The target was 5-formyltetrahydrofolate cyclo-ligase.

Target sequence: MENDKITDVSIYIAGLQATYRPAPDARHTTHWFSTDEVYTAIKNLDPSASITKEQVFLAMIDAGFKFQNRPGASGCDFRWMLQERNQ

Starting nanobody, numbered sequentially along its chain: QVQLQESGGGLVQAGGSLRLSCTTSGFIDPFYVISWFRQAPGEEREFVGAITVLNGSTDYADSVKGRFTISRDNAKNTFYLQMNSLKTEDTAVYYCARSRTSSLSSGNTVWGQGTQVTVSS

Co-folded model of the target and the binder:
């Protein structure tokens, strides 16, 4: 049962990758999404999704995204580094 | 019931080095961020640096980049702040904190009690 939730999240992350690739570093990052923002976007797309923010975190890692503190933050502000595809 | 305990503080001359430890009393879930903050008298608590538990991703405040390094021991219940090339401006009480990666600003943050670092000229 718990593996179904991980599978469900990976489908949404694969959809995200149609628009965004994992950015290699901050310089190539076009969008900085928190784990909470990714979770919220999935719930907005599918309110019935039975997912957790931890599953979102794991799915983002498995898809190759990097989780880094935003440059210039005065506090802890870790975000996913996304690079918008140009084509 | 998770507790954080800092240790390793003390008096050190400018230019010297010191290693702080942050030991957790329980299981360290891979979905935590371990961070270091510091507070000098009369000042607000200042971010120093952080490390993600799952994949070891780090970041540091500009004021300490190149001088401070965060790491984790092999037992994975202790996190270190290695402080090199210390300056008198680094004098502060240093705190470690633990937050969930899903919401770093939530009430789920656990703070240690702090350890004093004093850098003399």
């Amino acid at each position: 049962m718990e593996n179904d939730k991980i599978t469900d999240v990976s489908i949404y992350i694969a959809g995200l990758q149609a628009t965004y690739r994992p950015a290699p570093d901050a310089r190539h990052t076009t969008h900085w999404f928190s784990t909470d923002e990714v979770y919220t976007a999935i719930k907005n797309l599918d309110p019935s999704a039975s997912i957790t923010k931890e599953q979102v975190f794991l799915a983002m890692i498995d898809a190759g995204f990097k989780f880094q503190n935003r440059p210039g933050a005065s506090g802890c502000d870790f975000r996913w580094m996304l690079q918008e595809r140009n084509q | 019931q998770v507790q954080l305990q800092e240790s390793g503080g003390g008096l050190v001359q400018a230019g010297g080095s010191l290693r702080l430890s942050c030991t957790t009393s329980g299981f360290i879930d891979p979905f935590y961020v371990i961070s270091w903050f510091r507070q000098a008298p009369g000042e607000e608590r200042e971010f120093v640096g952080a490390i993600t538990v799952l994949n070891g991703s780090t970041d540091y405040a500009d004021s300490v980049k190149g001088r401070f390094t965060i790491s984790r021991d092999n037992a994975k219940n202790t996190f270190y702040l290695q402080m090199n090339s210390l300056k008198t401006e680094d004098t502060a009480v240093y705190y470690c904190a633990r937050s969930r990666t899903s919401s770093l600003s939530s009430g789920n943050t656990v703070w240690g009690q702090g350890t004093q670092v004093t850098v003399s000229s």

Every structure and outcome here was predicted by computer, and none was measured in a laboratory.

The first round tried S102Y+L104G in CDR3, changes that would probably compromise binding relative to the starting design. Binder Ser102 had rested against target Lys53, and binder Leu104 against target Phe78. The mutant could not be placed reliably on the target. Glycine may have removed a useful hydrophobic contact or loosened the loop, but the mutations were not separated.

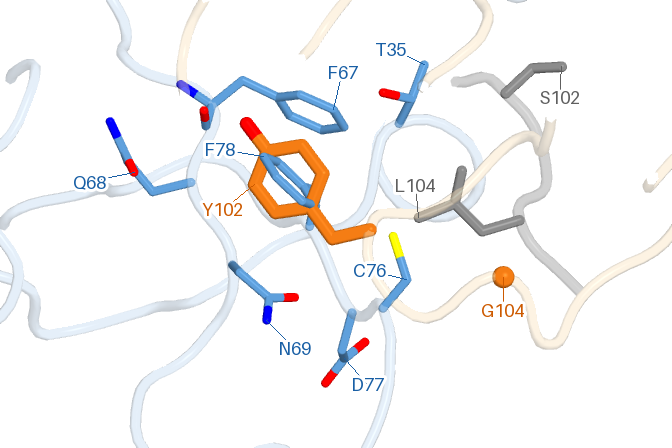
S102Y+L104G laid onto the earlier pose, with old side chains in gray, new ones in orange, and target residues including Thr35, Phe67 and Phe78 in blue. Here and below, any dashes link polar atoms that lie close in one sampled model; a bond that most other predictions lack is treated as absent in the text.

In mutant V33A+T101L, predicted binding was enhanced, and this design became the current lead. Binder residue 33 still touched target Phe78 as alanine. Binder Leu101 kept threonine's contacts with target Phe57 and Phe67, reached Phe78 and made a backbone hydrogen bond to Thr35. The pose also shifted, bringing framework Phe37 and Arg45 to target Ser74 and letting binder Asp59 hydrogen-bond to target Gln68. Either mutation, or the new seating, could have contributed.

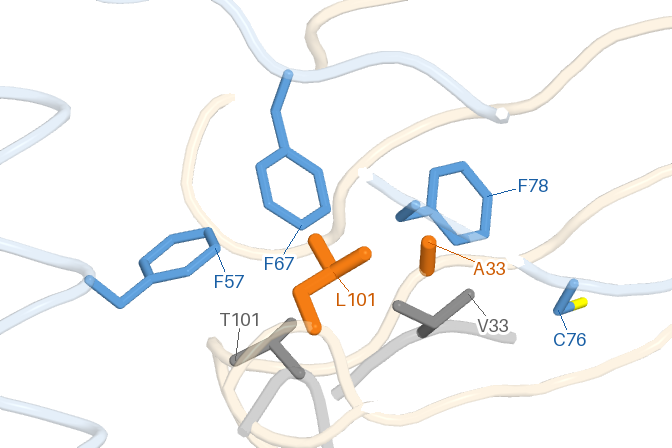
V33A+T101L beside target Phe57, Phe67, Cys76 and Phe78.

The A33V+T52L+S102Y mutations boosted predicted affinity and were all carried forward. The restored binder Val33 stayed on target Phe78, while Leu52 in CDR2 met target Phe57 and Phe67, where threonine had made no lasting contact. Binder Tyr102 gave up serine's hydrogen bond to target Glu54 but spread across Thr35, Lys53, Glu54 and Phe57. Broader packing may have outweighed the loss of the salt bridge between binder Arg100 and target Glu54.

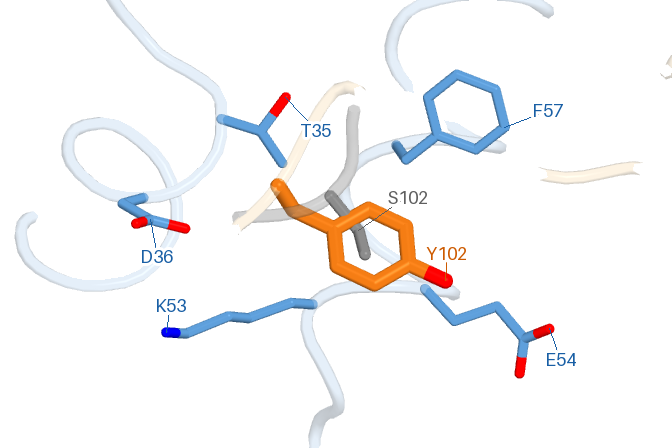
S102Y beside target Thr35, Asp36, Lys53, Glu54 and Phe57.

The L101R mutant was expected to bind far less avidly than the current lead. Binder Leu101 had lain among target Phe57, Phe67, Phe78 and Trp80, and with arginine no dependable complex emerged. A long, charged side chain probably paid too much to shed its water in this aromatic patch.

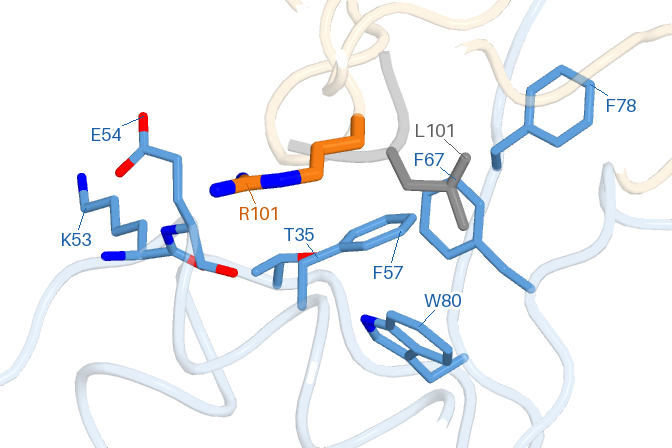
L101R with target residues including Phe57, Phe67, Phe78 and Trp80.

If L101M+Y102R were made, binding would probably be severely compromised, so the lead was retained. Both binder residues had packed broadly, sharing target Phe57, and their replacements yielded no trustworthy arrangement. Methionine is hydrophobic but more flexible than leucine, and arginine exchanges an aromatic ring for a positive charge. This round could not apportion the loss between them.

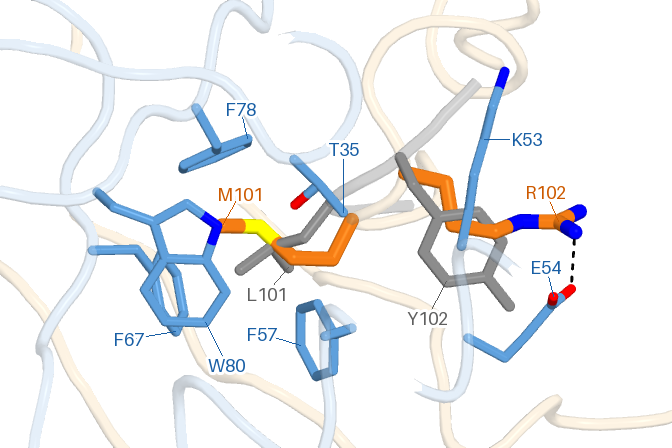
L101M+Y102R with target residues including Lys53, Glu54, Phe57 and Phe67.

In mutant V33S+L52I+L101I, modelled binding was greatly diminished. Binder Ser33 still met target Phe78, but binder Ile52 only grazed the rings that leucine had pressed against. Binder Ile101 kept target Phe57 and Phe67 while losing Phe78, Trp80 and the backbone hydrogen bond to Thr35. Isoleucine branches closer to the backbone than leucine, and the altered shapes, perhaps with the polar serine, seemed to fit less well.

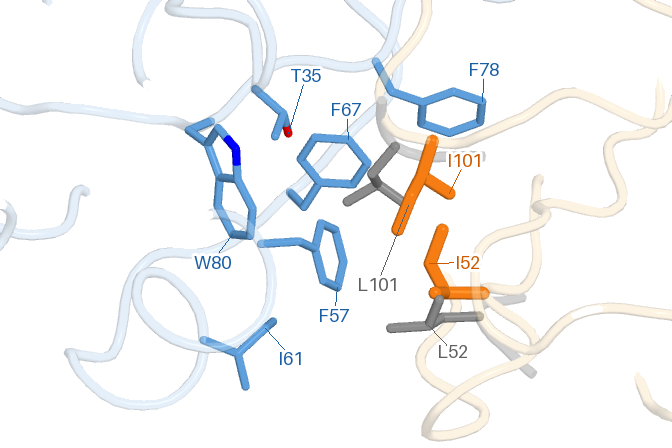
L52I+L101I with target residues including Phe57, Ile61, Phe67 and Phe78.

The S99D+Y102R+S103P mutations sharply reduced predicted affinity and left the binding mode unresolved. In the lead, binder Ser99 touched target Cys76, and binder Ser103 hydrogen-bonded to target Asp36 and Lys53 through backbone and side chain. Proline has neither an amide hydrogen nor a hydroxyl to offer, although the new charge at binder position 99 or the missing ring at 102 could also have been responsible.

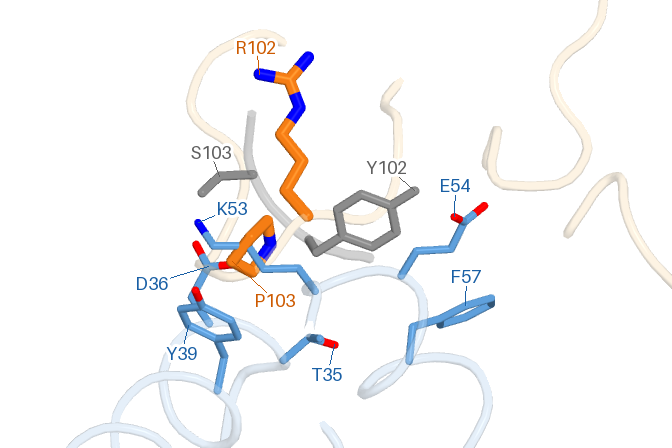
Y102R+S103P laid onto the earlier pose, near target Asp36, Tyr39, Lys53 and Glu54.

The L52W mutant was predicted to bind less avidly than the current lead. Binder Trp52 retained leucine's contact with target Phe67 but lost Phe57. Binder Leu101 also parted from target Trp80, and binder Tyr102 from target Phe57, suggesting that the bulky indole disturbed the surrounding fit.

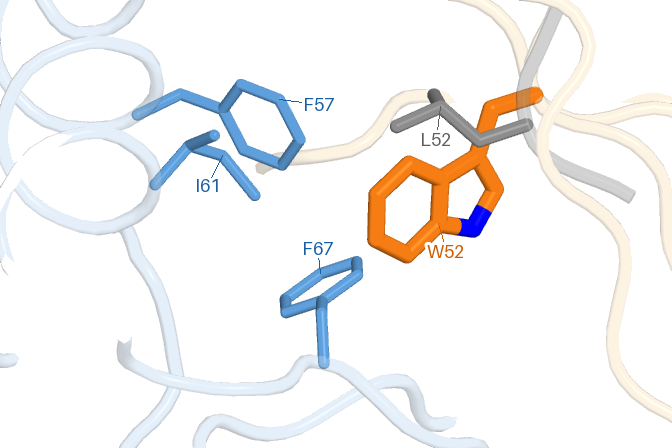
L52W beside target Phe57, Ile61 and Phe67.

Making F31L+A50V+R100M would probably weaken binding greatly. Phe31 in CDR1 had lain against Glu54, Phe57 and Leu58 on a target helix, while binder Ala50 touched target Phe78 and binder Arg100 only brushed it. The mutant had no reliable placement. Losing the ring at 31, crowding at 50 and removing the charge at 100 were all possible causes.

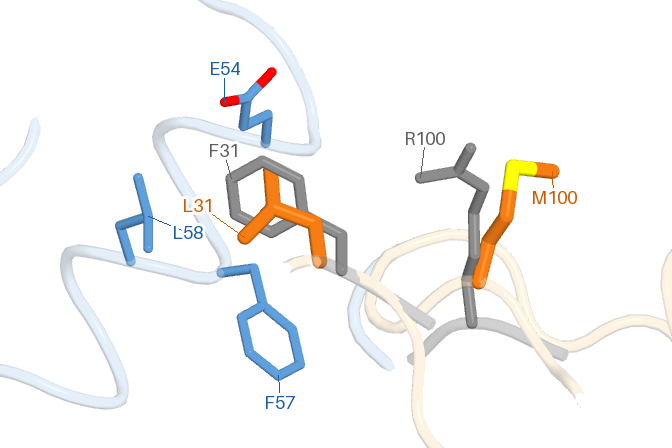
F31L+R100M beside target Glu54, Phe57 and Leu58.

In mutant D59H, computed binding was much diminished. Asp59 in CDR2 had rested on target Gln68 and hydrogen-bonded to the backbone of target Asn69, whereas histidine gave no credible complex. A compact carboxylate may have suited this strand better than a larger, mostly neutral ring.

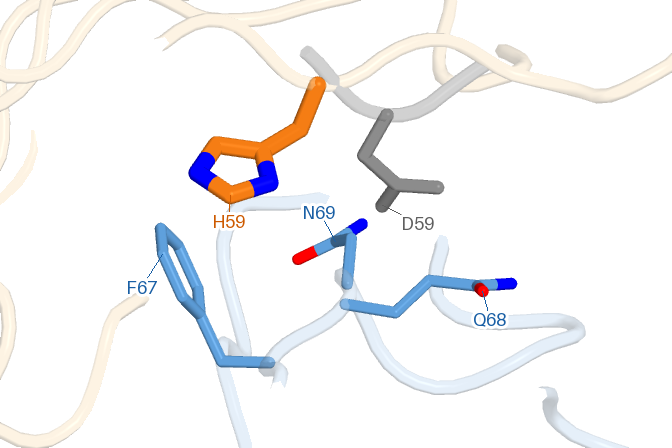
D59H beside target Phe67, Gln68 and Asn69.

The A97S mutation severely compromised predicted affinity. Binder Ala97, at the base of CDR3, had no persistent contact with the target, and the serine variant could not be positioned with confidence. The contacts did not explain this result, though an added hydroxyl might have disturbed the support for the loop.

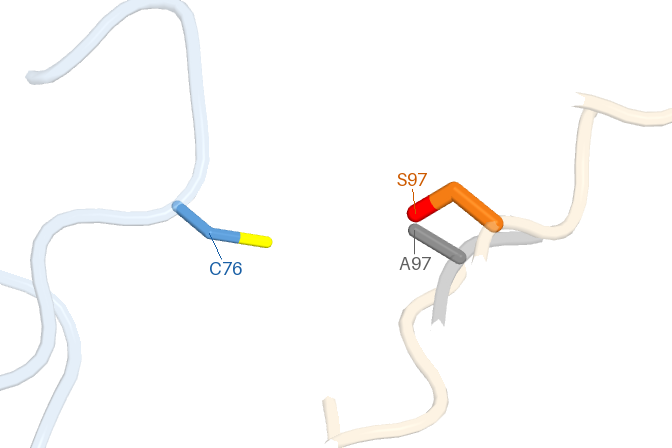
A97S shown with target Cys76.

The Y102R mutant was expected to bind far less avidly than the current lead. Binder Tyr102 had covered target Thr35, Lys53, Glu54 and Phe57, and arginine left no well-defined complex. Despite the nearby glutamate, the site seemed to prefer a neutral ring, perhaps because target Lys53 repelled a positive charge. This mutation alone could have accounted for the losses in the earlier rounds that included it.

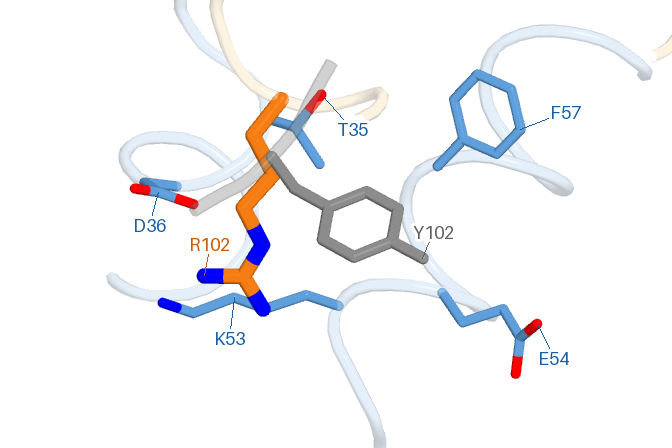
Y102R laid onto the earlier pose, beside target Thr35, Asp36, Lys53, Glu54 and Phe57.

If F31Y+S35I+L52V were made, binding would probably be far weaker. The mutations added a hydroxyl to the binder ring facing target Glu54, Phe57 and Leu58, enlarged a serine that skimmed target Cys76 and Phe78, and shortened the leucine on target Phe57 and Phe67. No convincing pose resulted, and the individual effects remained unknown.

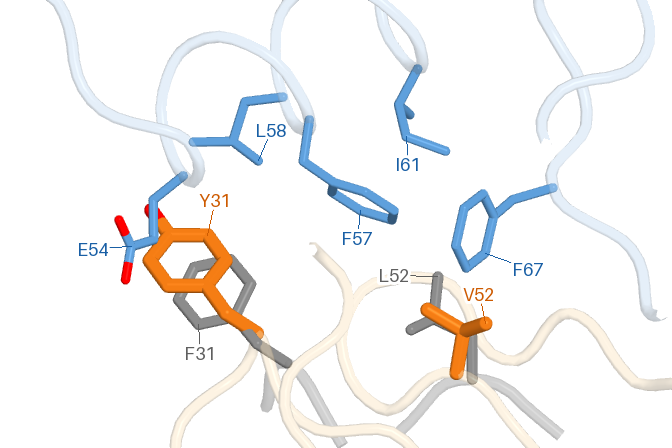
F31Y+L52V beside target Glu54, Phe57, Leu58, Ile61 and Phe67.

In mutant L101T, predicted binding was greatly enhanced, and the return to threonine became the current lead. Binder Thr101 kept the backbone hydrogen bond to target Thr35 and the packing against Phe57 and Phe67, but gave up Phe78 and Trp80. Binder Leu54 gained target Leu58, while other contacts lapsed, including that of binder Leu52 with target Phe67 and the bond from binder Asp59 to target Asn69. These changes did not explain so large a gain. Leucine had entered alongside Ala33 in the binder, so the smaller threonine may have fitted better once Val33, Leu52 and Tyr102 were present.

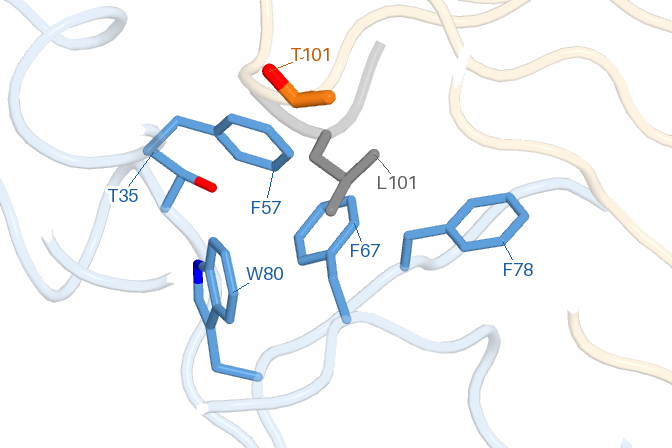
L101T beside target Thr35, Phe57, Phe67, Phe78 and Trp80.

The P30D mutation raised predicted affinity and was carried forward. Pro30 in CDR1 had made no stable contact, and aspartate only grazed target Phe57. However, binder Leu54 now reached target Ile61, and binder Arg100 regained its salt bridge with target Glu54. The benefit was plausibly indirect, through a loop freed from proline's constraint.

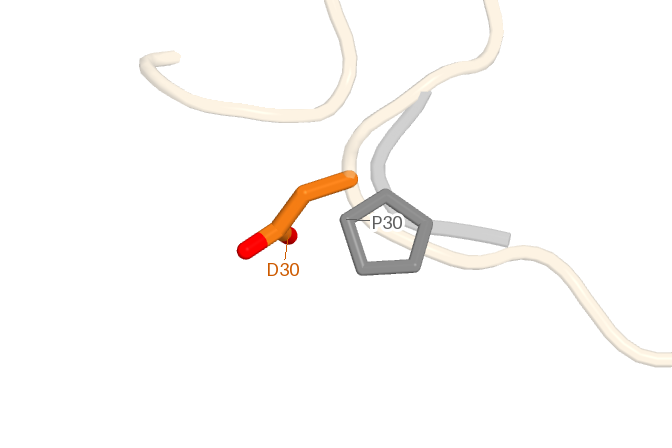
P30D, with no target residue close enough to be drawn.

The F31Q+V33W mutant was predicted to bind much less avidly than the current lead. Binder Phe31 had covered target Glu54, Phe57 and Leu58, and binder Val33 had abutted target Phe78. No secure pose remained, possibly because glutamine was too polar for the first site or tryptophan too large for the second.

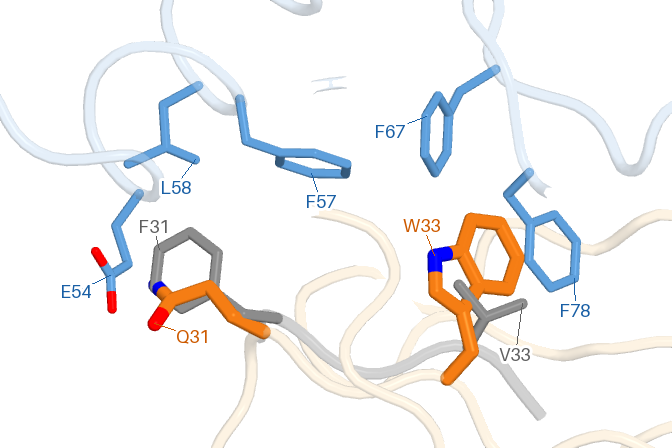
F31Q+V33W beside target Glu54, Phe57, Leu58, Phe67 and Phe78.

With S99A+L104G, binding would probably be about the same, and the lead was kept. Binder Ala99 touched target Cys76 as serine had, suggesting that the hydroxyl was dispensable. Neither leucine nor glycine at binder position 104 held a steady contact. In the starting design that leucine had met target Phe78, which may explain why its removal accompanied a loss there.

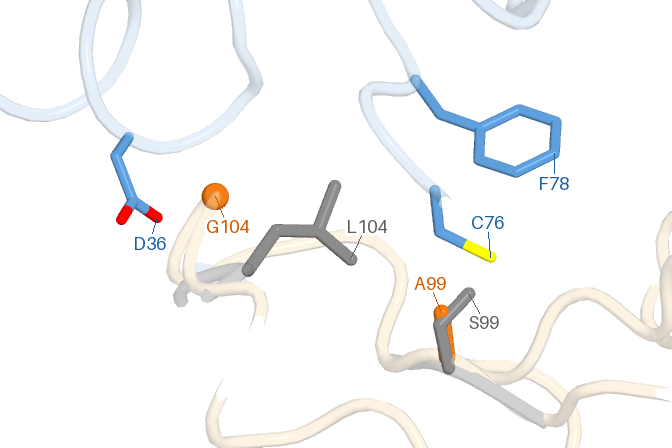
S99A+L104G shown with target Asp36, Cys76 and Phe78.

The best design overall differed from the start by P30D+T52L+S102Y and was predicted to bind far better.

Final sequence: QVQLQESGGGLVQAGGSLRLSCTTSGFIDDFYVISWFRQAPGEEREFVGAILVLNGSTDYADSVKGRFTISRDNAKNTFYLQMNSLKTEDTAVYYCARSRTYSLSSGNTVWGQGTQVTVSS

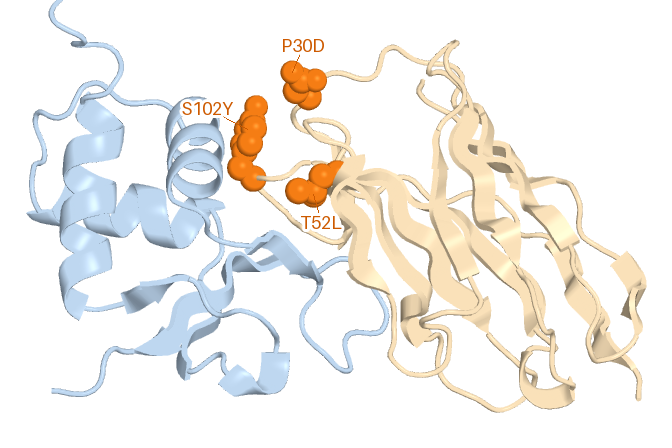
The whole final complex, with the target in pale blue, the binder in pale orange and the side chains that differ from the start as orange spheres.

The predictions favored a binder that covered the target's aromatic patch with side chains of modest size: Val33 and Ala50 against target Phe78, and Thr101 against target Phe57 and Phe67. Leucine was the preferred residue at binder position 52. Along the neighboring target helix, they favored aromatic rings at binder positions 31 and 102, a hydrophobic Leu54, and a positive Arg100 paired with target Glu54. Aspartate at binder position 30 appeared to help indirectly.

Around this core, binder Thr101 and Ser103 made backbone hydrogen bonds to target Thr35 and Asp36, and binder Asp59 lay against target Gln68. Framework Phe37, Arg45 and Trp111 met the target loop from Ser74 to Cys76, although they, like binder Leu54, were never varied.

The clearest things to avoid in the binder were arginine at 101 or 102, tryptophan at 52, histidine at 59 and serine at 97, along with leucine at 101 once Val33, Leu52 and Tyr102 were in place. Replacements of Phe31 and proline at 103 were disfavored only in combinations, so that evidence was weaker. Overall, predicted binding seemed to depend more on how neighboring side chains fitted together than on how much of the target any one of them touched.